# Shaping an antibody interface against Cmr5

The target is CRISPR type III-B/RAMP module-associated protein Cmr5: MSTKETLITKLENGRAEFAYKCAEEAIKRLNEKRKKEYRSYTRKIPMMVLSNGLGQTLVFIKAKSNDGNVYELIYDQITRYFKESYAPSRVKMPSNENELIKWVISCDSTTYRYITQDLLAFLNWLRRFAEGMIEPEEGGQE

The starting binder is an antibody Fv: VH: QVQLVQSGAEVKKPGASVKVSCKASGYTFTKYFINWVRQAPGQGLEWMGEINPDSGKTYYDEKFQGRVTMTRDTSISTAYMELSRLRSDDTAVYYCARDKSIINYGLAYWGQGTTVTVSS VL: DIQMTQSPSFLSASVGDRVTITCRASQSFVYQLAWYQQKPEKAPKRLIYKLSTLSSGVPSRFSGSGSGTEFTLTISSLQPEDFATYYCQQSDVFLPTFGQGTKLEIK

Computed backbone of the complex, before any changes:
């Protein structure tokens, strides 16, 4: 009972800790325009996963990624999330795999569903930190 | 073609200051952080700090906090590193460097280095 | 801050040998890890970034791997031009830090 509850709490705390680090990275590295994009995209991406599925969402993010943009950063943060050895993630990307999409599409349906649930849990924390730490677009309340 | 060209060698006495310049070309100067790394003779690489040229915001290794100042002039695409209260153990080659991406994936582009010699 | 410790400090090997250099982090947050090659009186050259991605123009005999706190650079068939000092660098958390270096000597 208490051991199971402690493991669940440690998993969520690990997700929160990693998500906070990711938001700090975004604030440090992005200019003001791109920080606001990051805030917006971290809100939208979980909805895309729910609407369109994990694979299509990752392909979209990768296709939009280029050198130094917000999509590249988010794709890299998701990849790091699944590779962390002290793991907020229960489903680990293999150490010899370096391409997130390649790993995800090679998984069976059970693993794919676990990855989806795990990613959504992480993205929920990421969205919360981005919303709390980055100011919204000016004029967005007009 | 990304290029970082540094100012020439300096000889200084203990207690003086040195200011090394790093002129960037071949890219949008304000898009990428400029890092400063030094290497004492026969020693390893030592990261000193970095500057965001867009905002001017700086991040220093604690070892250099209080002695180092990093600045930039966006009108001439040039970054500067100034080290004050020089000691003989500040004798080193000082490099400016930049990542290929706004995300810091390591330092893809390096200046040629500036030798600073501090001797009494 | 994350300390990066390389081993070995010196390595002597023959042309054609497989060489492995290890970099160990004091904490397990490292994913943004790069490897550099530096020849005497030259600026360092980045060989690998993001653990295992080769920089442009780097020969395929160089590879990187690792996870958690332990990372490796491997040269699958050592060439005479690979005589150099090699550094790892993490840039994942807080401030970037370099390993102390591994000097590779060719027998």
């Amino acid at each position: 009972m208490s051991t199971k509850e402690t493991l669940i709490t440690k998993l969520e705390n690990g997700r929160a800790e990693f998500a906070y680090k990711c938001a700090e990275e975004a604030i440090k590295r992005l200019n003001e325009k791109r920080k606001k994009e990051y805030r917006s995209y971290t809100r939208k991406i979980p909805m895309m996963v729910l609407s369109n599925g994990l694979g299509q969402t990752l392909v979209f993010i990768k296709a939009k990624s280029n050198d130094g943009n917000v999509y590249e950063l988010i794709y890299d943060q998701i990849t790091r999330y699944f590779k962390e050895s002290y793991a907020p993630s229960r489903v680990k990307m293999p150490s010899n795999e370096n391409e997130l999409i390649k790993w995800v599409i090679s998984c069976d349906s059970t693993t794919y569903r676990y990855i989806t649930q795990d990613l959504l849990a992480f993205l929920n924390w990421l969205r919360r930190f981005a919303e709390g730490m980055i100011e919204p677009e000016e004029g967005g309340q007009e | 073609q990304v290029q970082l060209v540094q100012s020439g060698a300096e000889v200084k006495k203990p207690g003086a200051s040195v200011k090394v310049s790093c002129k960037a070309s071949g890219y949008t100067f304000t898009k990428y952080f400029i890092n400063w790394v030094r290497q004492a003779p026969g020693q390893g690489l030592e990261w000193m700090g970095e500057i965001n040229p867009d905002s001017g915001k700086t991040y220093y290794d604690e070892k250099f906090q209080g002695r180092v100042t990093m600045t930039r002039d966006t009108s001439i695409s040039t970054a500067y590193m100034e080290l004050s209260r020089l000691r003989s153990d500040d004798t080193a080659v000082y490099y400016c460097a930049r990542d290929k991406s706004i995300i810091n994936y390591g330092l893809a582009y390096w200046g040629q280095g500036t030798t600073v010699t501090v001797s009494s | 801050d994350i300390q990066m410790t390389q081993s070995p400090s010196f390595l002597s090997a023959s042309v054609g040998d497989r060489v492995t250099i290890t970099c160990r982090a004091s904490q397990s947050f490292v994913y943004q890890l790069a490897w550099y090659q530096q020849k005497p009186e030259k600026a360092p050259k980045r060989l690998i970034y993001k653990l295992s991605t080769l920089s442009s123009g780097v020969p395929s005999r160089f590879s990187g791997s690792g996870s958690g706190t332990e990372f490796t650079l491997t040269i699958s068939s050592l060439q005479p031009e690979d005589f150099a000092t090699y550094y790892c660098q993490q840039s994942d958390v807080f401030l970037p830090t370099f390993g102390q270096g591994t000097k590779l000597e060719i027998k």

The site is largely helical and rich in charge. One part presents Lys28 and Arg29, while another runs from Glu72 and Leu73 through Asp76 to Arg80 and Lys83. Loops contribute Asp67, Gly68 and Asn98.

Binder residues always carry VH or VL, and unprefixed residues belong to Cmr5. Numbering is sequential along each chain and follows no antibody scheme. All structures are computed rather than measured, so every effect on binding is a prediction. Each variant is built on and compared with the incumbent, the best design so far.

## The VH loops and CDR-L3

What does VH I103R do in CDR-H3? The modelled interface deteriorates sharply. VH Ile103 rests against Glu72 and Leu73, whereas the arginine variant cannot be placed reliably on the target. A long, charged side chain may suit the spot beside Leu73 poorly, even with an acid nearby.

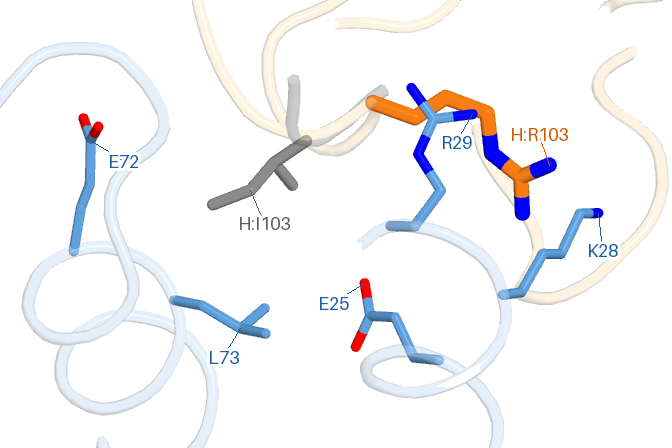
VH I103R near Lys28, Arg29, Glu72 and Leu73, with the old side chain gray, the new one orange and target residues blue. Only one of the repeated predictions is pictured each time, with dashes for its possible hydrogen bonds; some don't hold up in repeat predictions, and the text doesn't count them.

How does VH Y59W fare in CDR-H2? It is predicted to be neutral, and the incumbent stays. Either ring lies against Lys28, so the larger one seems to add little, although VL Phe94 picks up a contact with Lys21.

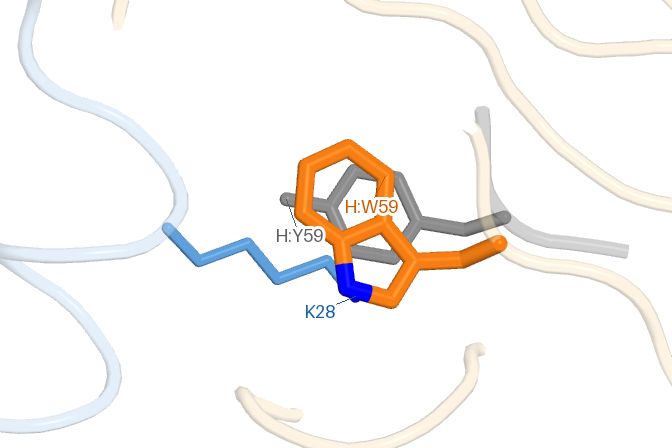
VH Y59W beside Lys28 of Cmr5.

What happens when VH F33Y in CDR-H1 accompanies VL D92S in CDR-L3? The variant is a far poorer predicted binder. In the incumbent, VH Phe33 sits against Lys28 and Arg29, and VL Asp92 forms a salt bridge with Lys21. Adding a hydroxyl and removing a charge leaves no trustworthy model of the complex, and neither change can be blamed alone.

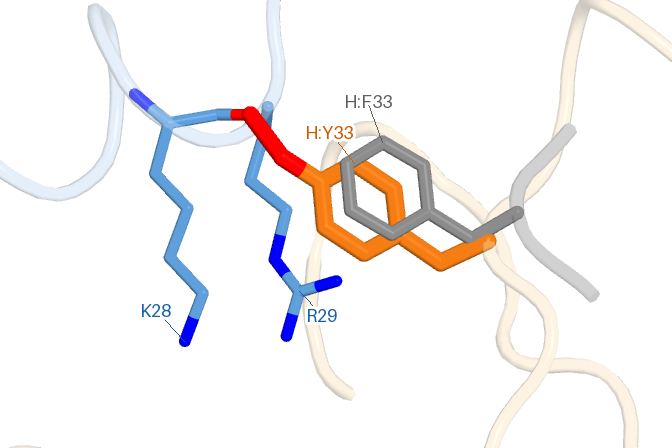
VH F33Y beside Lys28 and Arg29.

## CDR-L1 and the helix around Asp76

What follows from VL Q32R in CDR-L1? The modelled interface improves, and this variant becomes the incumbent. The glutamine hydrogen-bonds to Asp76, while the arginine forms salt bridges with both Glu25 and Asp76. That pairing plausibly outweighs the cost of lying against Arg80, another positive residue. Nearby, VL Val30 gains contact with Lys83 and Glu84, and VL Tyr31 gains a hydrogen bond to Asp76, though VH Asn104 leaves Arg29.

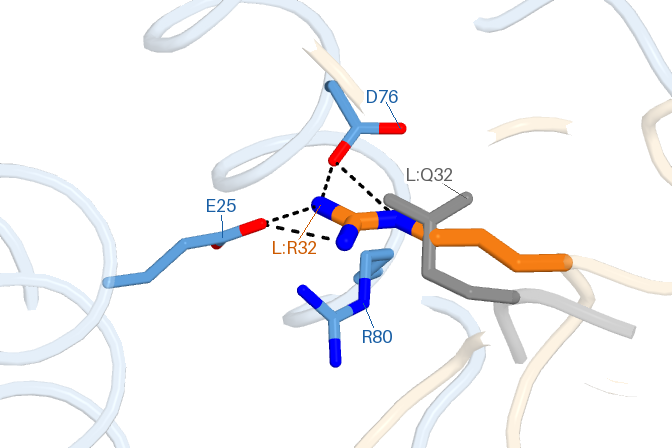
VL Q32R among Glu25, Asp76 and Arg80.

How does the neighboring position respond to VL Y31E? The change is predicted to be strongly deleterious. The tyrosine hydrogen-bonds to Asp76 and lies across Thr79, Arg80 and Lys83. Glutamate gives up these contacts and puts a negative charge near Asp76, so lost packing and repulsion probably add together. VH Asn104 returns to Arg29 without making up the loss.

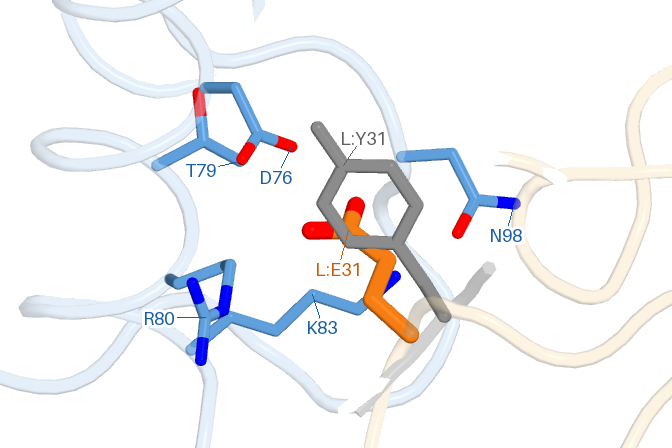
VL Y31E near Asp76, Thr79, Arg80 and Lys83.

## CDR-H3 and the VL loops

What comes of pairing VH I102F in CDR-H3 with VL S28D in CDR-L1? Predicted binding is about the same, so neither is kept. VH Ile102 touches Gly68 and makes a backbone hydrogen bond to Arg29. Phenylalanine lacks that bond but spreads over Arg29, Leu30, Arg34 and Gly68. VL Ser28 only grazes Ser85, and the aspartate finds no lasting partner. VL Phe29 gains Glu84, while VL Val30 loses Lys83 and Glu84 and VL Tyr31 loses its bond to Asp76. The gains and losses may cancel.

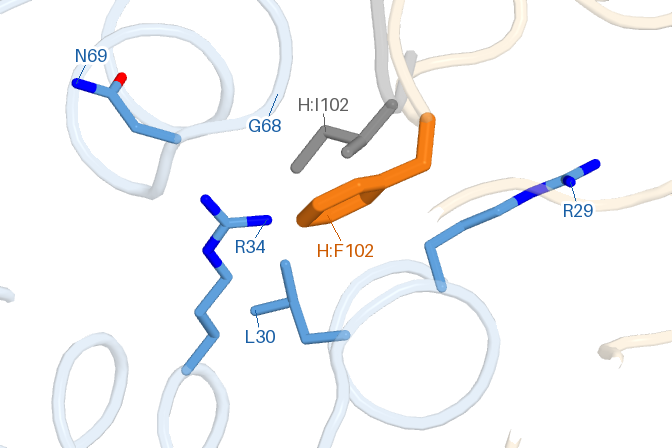
VH I102F among Arg29, Leu30, Arg34 and Gly68.

What if VL Y31G removes that CDR-L1 side chain altogether? The variant is a poorer predicted binder. Glycine keeps none of the tyrosine's contacts with Asp76, Thr79, Arg80 and Lys83, and VL Ser52 loses its hydrogen bond to Asn98. The setback is smaller than with glutamate, suggesting that losing the ring is costly and that an acid here costs more still.

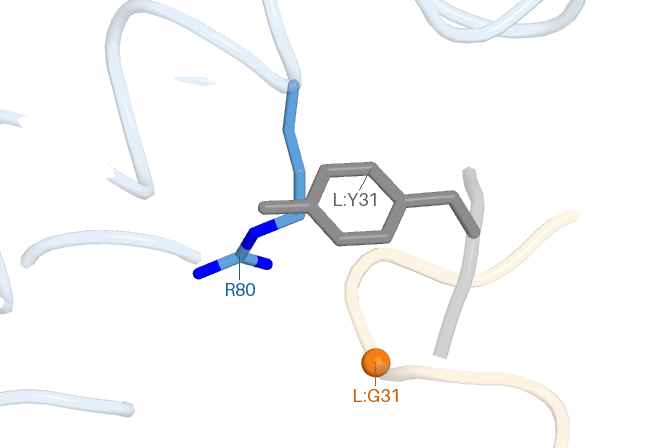
VL Y31G near Arg80, with the old binder laid onto the new pose.

Does reversing a CDR-H3 charge with VH K100D matter? The change is predicted to be neutral and is not kept. The lysine touches Asp67, while the aspartate makes no persistent contact with Cmr5. This contact therefore appears to contribute little.

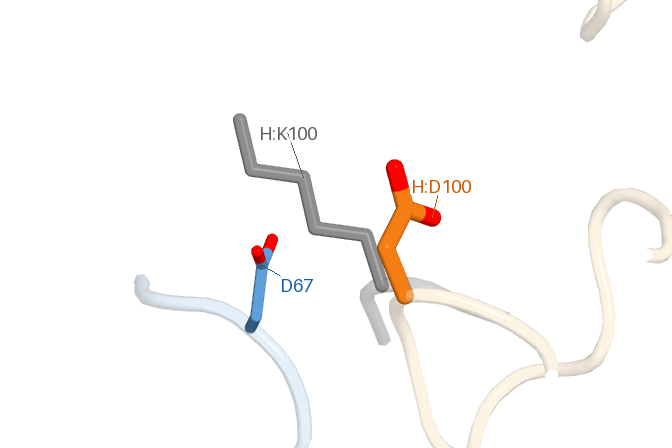
VH K100D near Asp67.

How do VH D99N in CDR-H3 and VL F94Y in CDR-L3 fare together? They give a better predicted binder, and both enter the incumbent. Neither original residue holds a steady contact with the target. Now VH Asn99 hydrogen-bonds to Arg29, VL Tyr94 brushes Lys28, and VL Tyr31 settles against Asp76. The new hydrogen bond is a tempting explanation, but no variant separates the two changes.

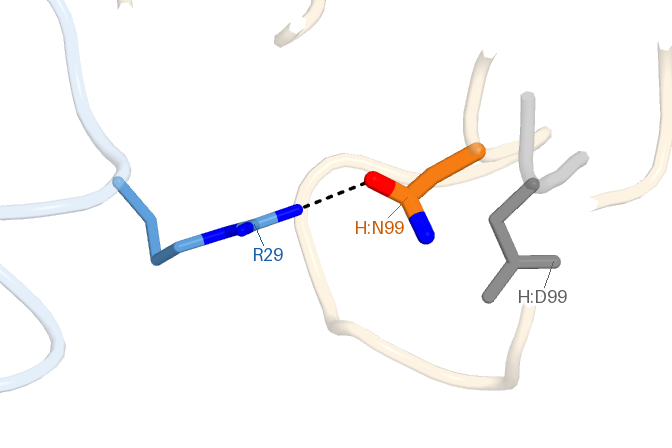
VH D99N beside Arg29.

## The loops facing Glu72 to Glu84

What do VH I103L and VH Y105R do together in CDR-H3? The modelled interface deteriorates severely. In the incumbent, VH Ile103 fits against Glu72, Leu73 and Asp76, while VH Tyr105 both touches and hydrogen-bonds to Asp76. The variant has no dependable placement, so there are no new contacts to explain the result. Altered branching, the lost ring or the added charge could each contribute.

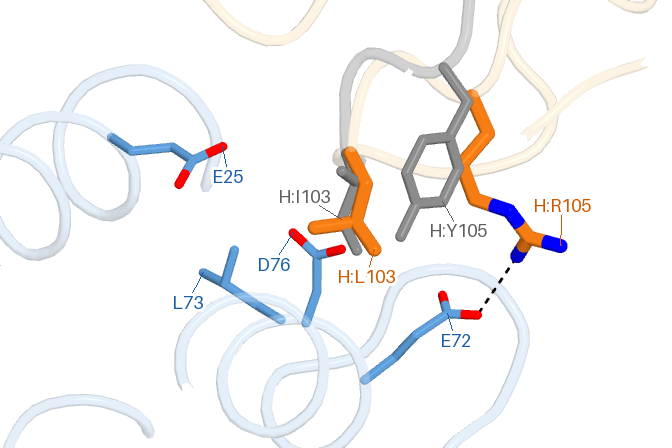
VH I103L and VH Y105R near Glu25, Glu72, Leu73 and Asp76.

What about VH I103V by itself? Predicted binding holds level, and the incumbent stays. Valine keeps the contacts with Glu72, Leu73 and Asp76, perhaps because it shares isoleucine's nonpolar, beta-branched shape. VL Val30 loses Lys83 and Glu84, and VL Tyr31 loses its hydrogen bond to Asp76, at no evident cost.

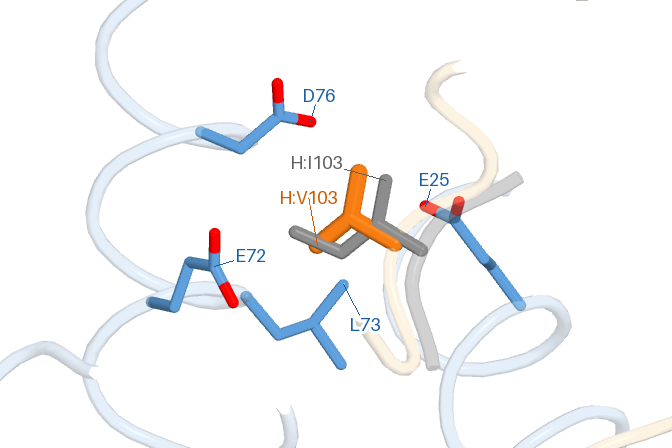
VH I103V near Glu25, Glu72, Leu73 and Asp76.

How does CDR-L1 respond to VL R32Y? The change is predicted to be deleterious. Tyrosine hydrogen-bonds to Glu25, Asp76 and Arg80 and still lies against Arg80, but the salt bridges are gone and the binder shifts. VH Asn99 and VH Ile102 lose their hydrogen bonds to Arg29, and VL Val30 leaves Lys83. New contacts from VH Lys31 to Asp67, VH Asn104 to Arg29 and VL Tyr31 to Tyr86 do not compensate. Since glutamine also trails arginine, positive charge seems to matter here.

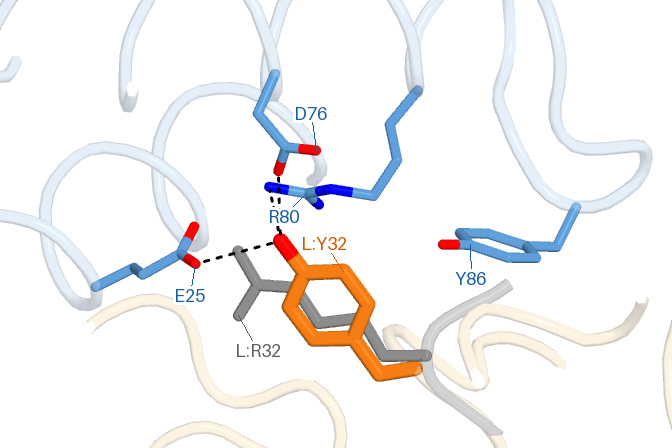
VL R32Y near Glu25, Asp76, Arg80 and Tyr86, with the old binder laid onto the new pose.

What is the effect of VL V30P in the same loop? It is predicted to be beneficial and joins the incumbent. Valine touches Arg80, Lys83 and Glu84, whereas proline keeps only Arg80 and Glu84, and VL Tyr31 loses its packing against Asp76. These contacts do not explain the gain. Proline restricts the backbone and might hold the loop in a suitable shape.

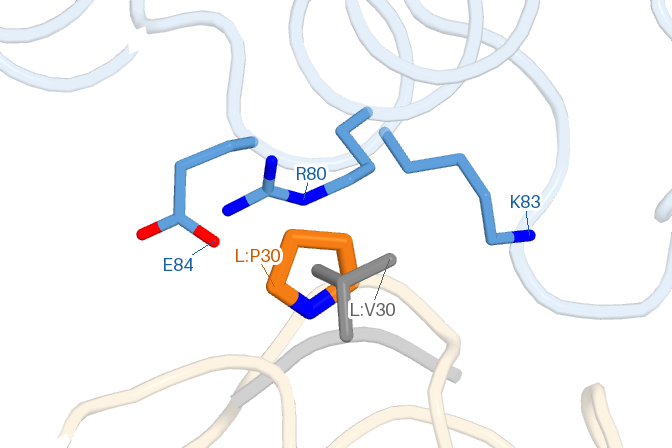
VL V30P beside Arg80, Lys83 and Glu84.

## CDR-H1 and CDR-H3

What does VH K100Q bring to CDR-H3? The modelled interface is about as good as before, so lysine stays. Glutamine turns a glancing contact with Asp67 into closer packing and a hydrogen bond, but VH Ser101 loses its bond to Glu72. Taken with the aspartate variant, this suggests a tolerant position.

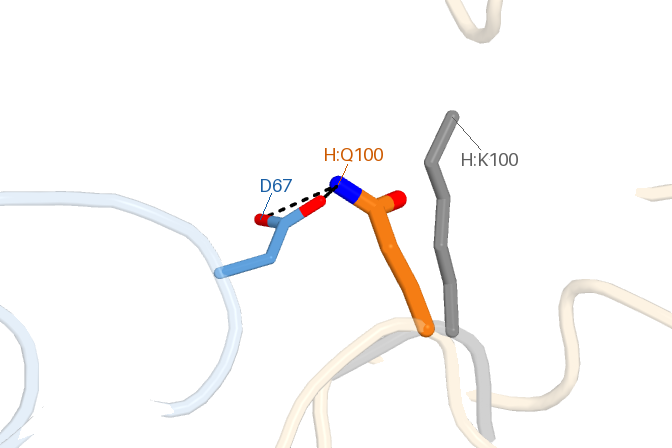
VH K100Q beside Asp67.

How does VH F33Y fare alone in CDR-H1? The modelled interface deteriorates. Tyrosine keeps the ring's contacts with Lys28 and Arg29 and adds a hydrogen bond to the Lys28 backbone, while VL Tyr94 also closes on Lys28. Nothing in these contacts accounts for the loss, though taking a hydroxyl out of water can cost more than its bond repays. The earlier pairing with VL D92S does more damage, but on a different incumbent, so that change's share remains uncertain.

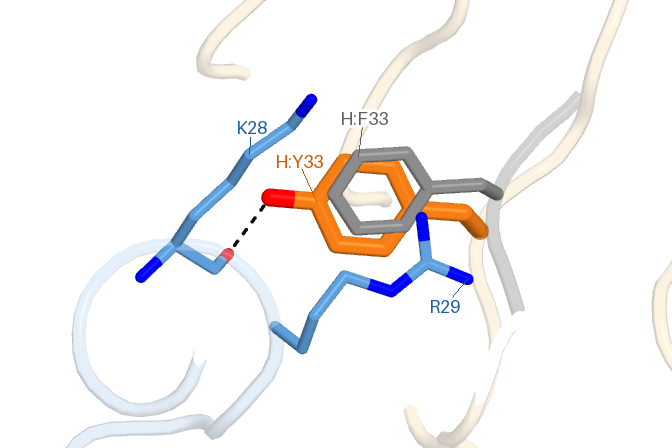
VH F33Y next to Lys28 and Arg29.

What results from combining VH S101R and VH Y105L in CDR-H3? The variant is a poorer predicted binder. Arginine replaces the serine's hydrogen bond to Glu72 with packing and a salt bridge. Leucine, however, loses the tyrosine's hold on Asp76 and finds no stable substitute. That loss may outweigh the new charge pair, although neither change is tested alone.

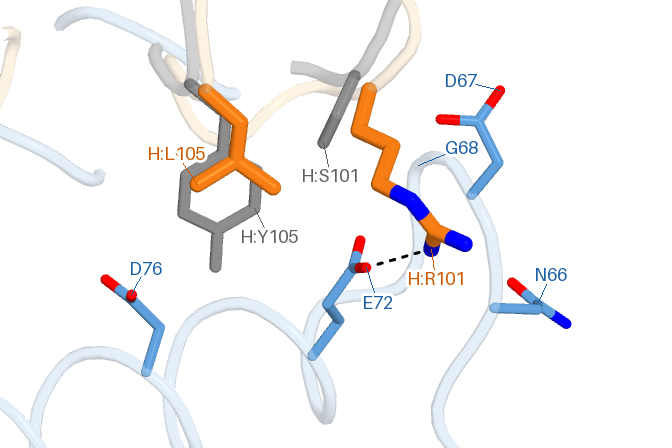
VH S101R and VH Y105L near Asp67, Gly68, Glu72 and Asp76.

Does VH I103V behave differently now that the incumbent carries VL Pro30? It is again predicted to be neutral, and isoleucine stays. Both side chains rest against Glu72, Leu73 and Asp76, so isoleucine's extra carbon appears dispensable.

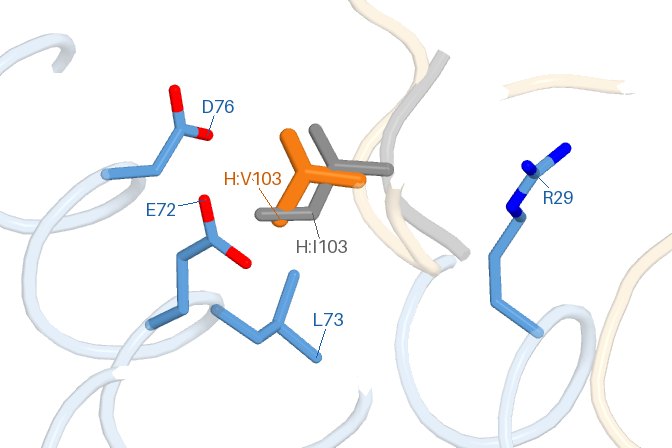
VH I103V near Arg29, Glu72, Leu73 and Asp76.

## The whole interface

The best design carries VH D99N with VL V30P, VL Q32R and VL F94Y. It is a far better predicted binder than the starting antibody, and its interface is modelled with confidence.

Its sequence is: VH: QVQLVQSGAEVKKPGASVKVSCKASGYTFTKYFINWVRQAPGQGLEWMGEINPDSGKTYYDEKFQGRVTMTRDTSISTAYMELSRLRSDDTAVYYCARNKSIINYGLAYWGQGTTVTVSS VL: DIQMTQSPSFLSASVGDRVTITCRASQSFPYRLAWYQQKPEKAPKRLIYKLSTLSSGVPSRFSGSGSGTEFTLTISSLQPEDFATYYCQQSDVYLPTFGQGTKLEIK

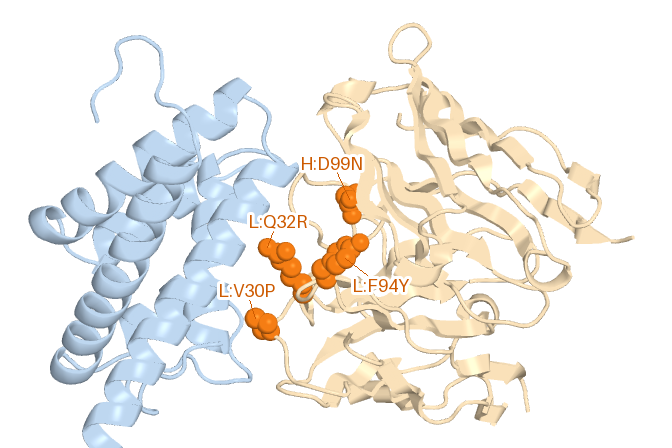
The final complex, with Cmr5 pale blue, the binder pale orange and side chains that differ from the start as orange spheres.

The predictions favor an interface built around Asp76 of Cmr5. In CDR-L1, they prefer arginine at VL 32 to bridge Glu25 and Asp76, tyrosine at VL 31 to cover Thr79, Arg80 and Lys83, and proline at VL 30 beside Arg80 and Glu84. In CDR-H3, they favor a nonpolar, beta-branched residue at VH 103, either isoleucine or valine. VH Tyr105 on Asp76 also looks worth keeping, although the evidence comes only from paired changes.

At Lys28 and Arg29, the favored design keeps phenylalanine at VH 33, an aromatic ring at VH 59 and the salt bridges of VH Glu50, which is never varied. VH Asn99 and VL Tyr94 are supported as a pair, while VH 100 accepts lysine, aspartate or glutamine.

The predictions argue against arginine at VH 103, tyrosine at VH 33, glutamate or glycine at VL 31, and giving up the positive charge at VL 32. On this charged surface, an extra hydrogen bond or salt bridge does not by itself make a better predicted binder, so weigh each against the packing and bonds it displaces.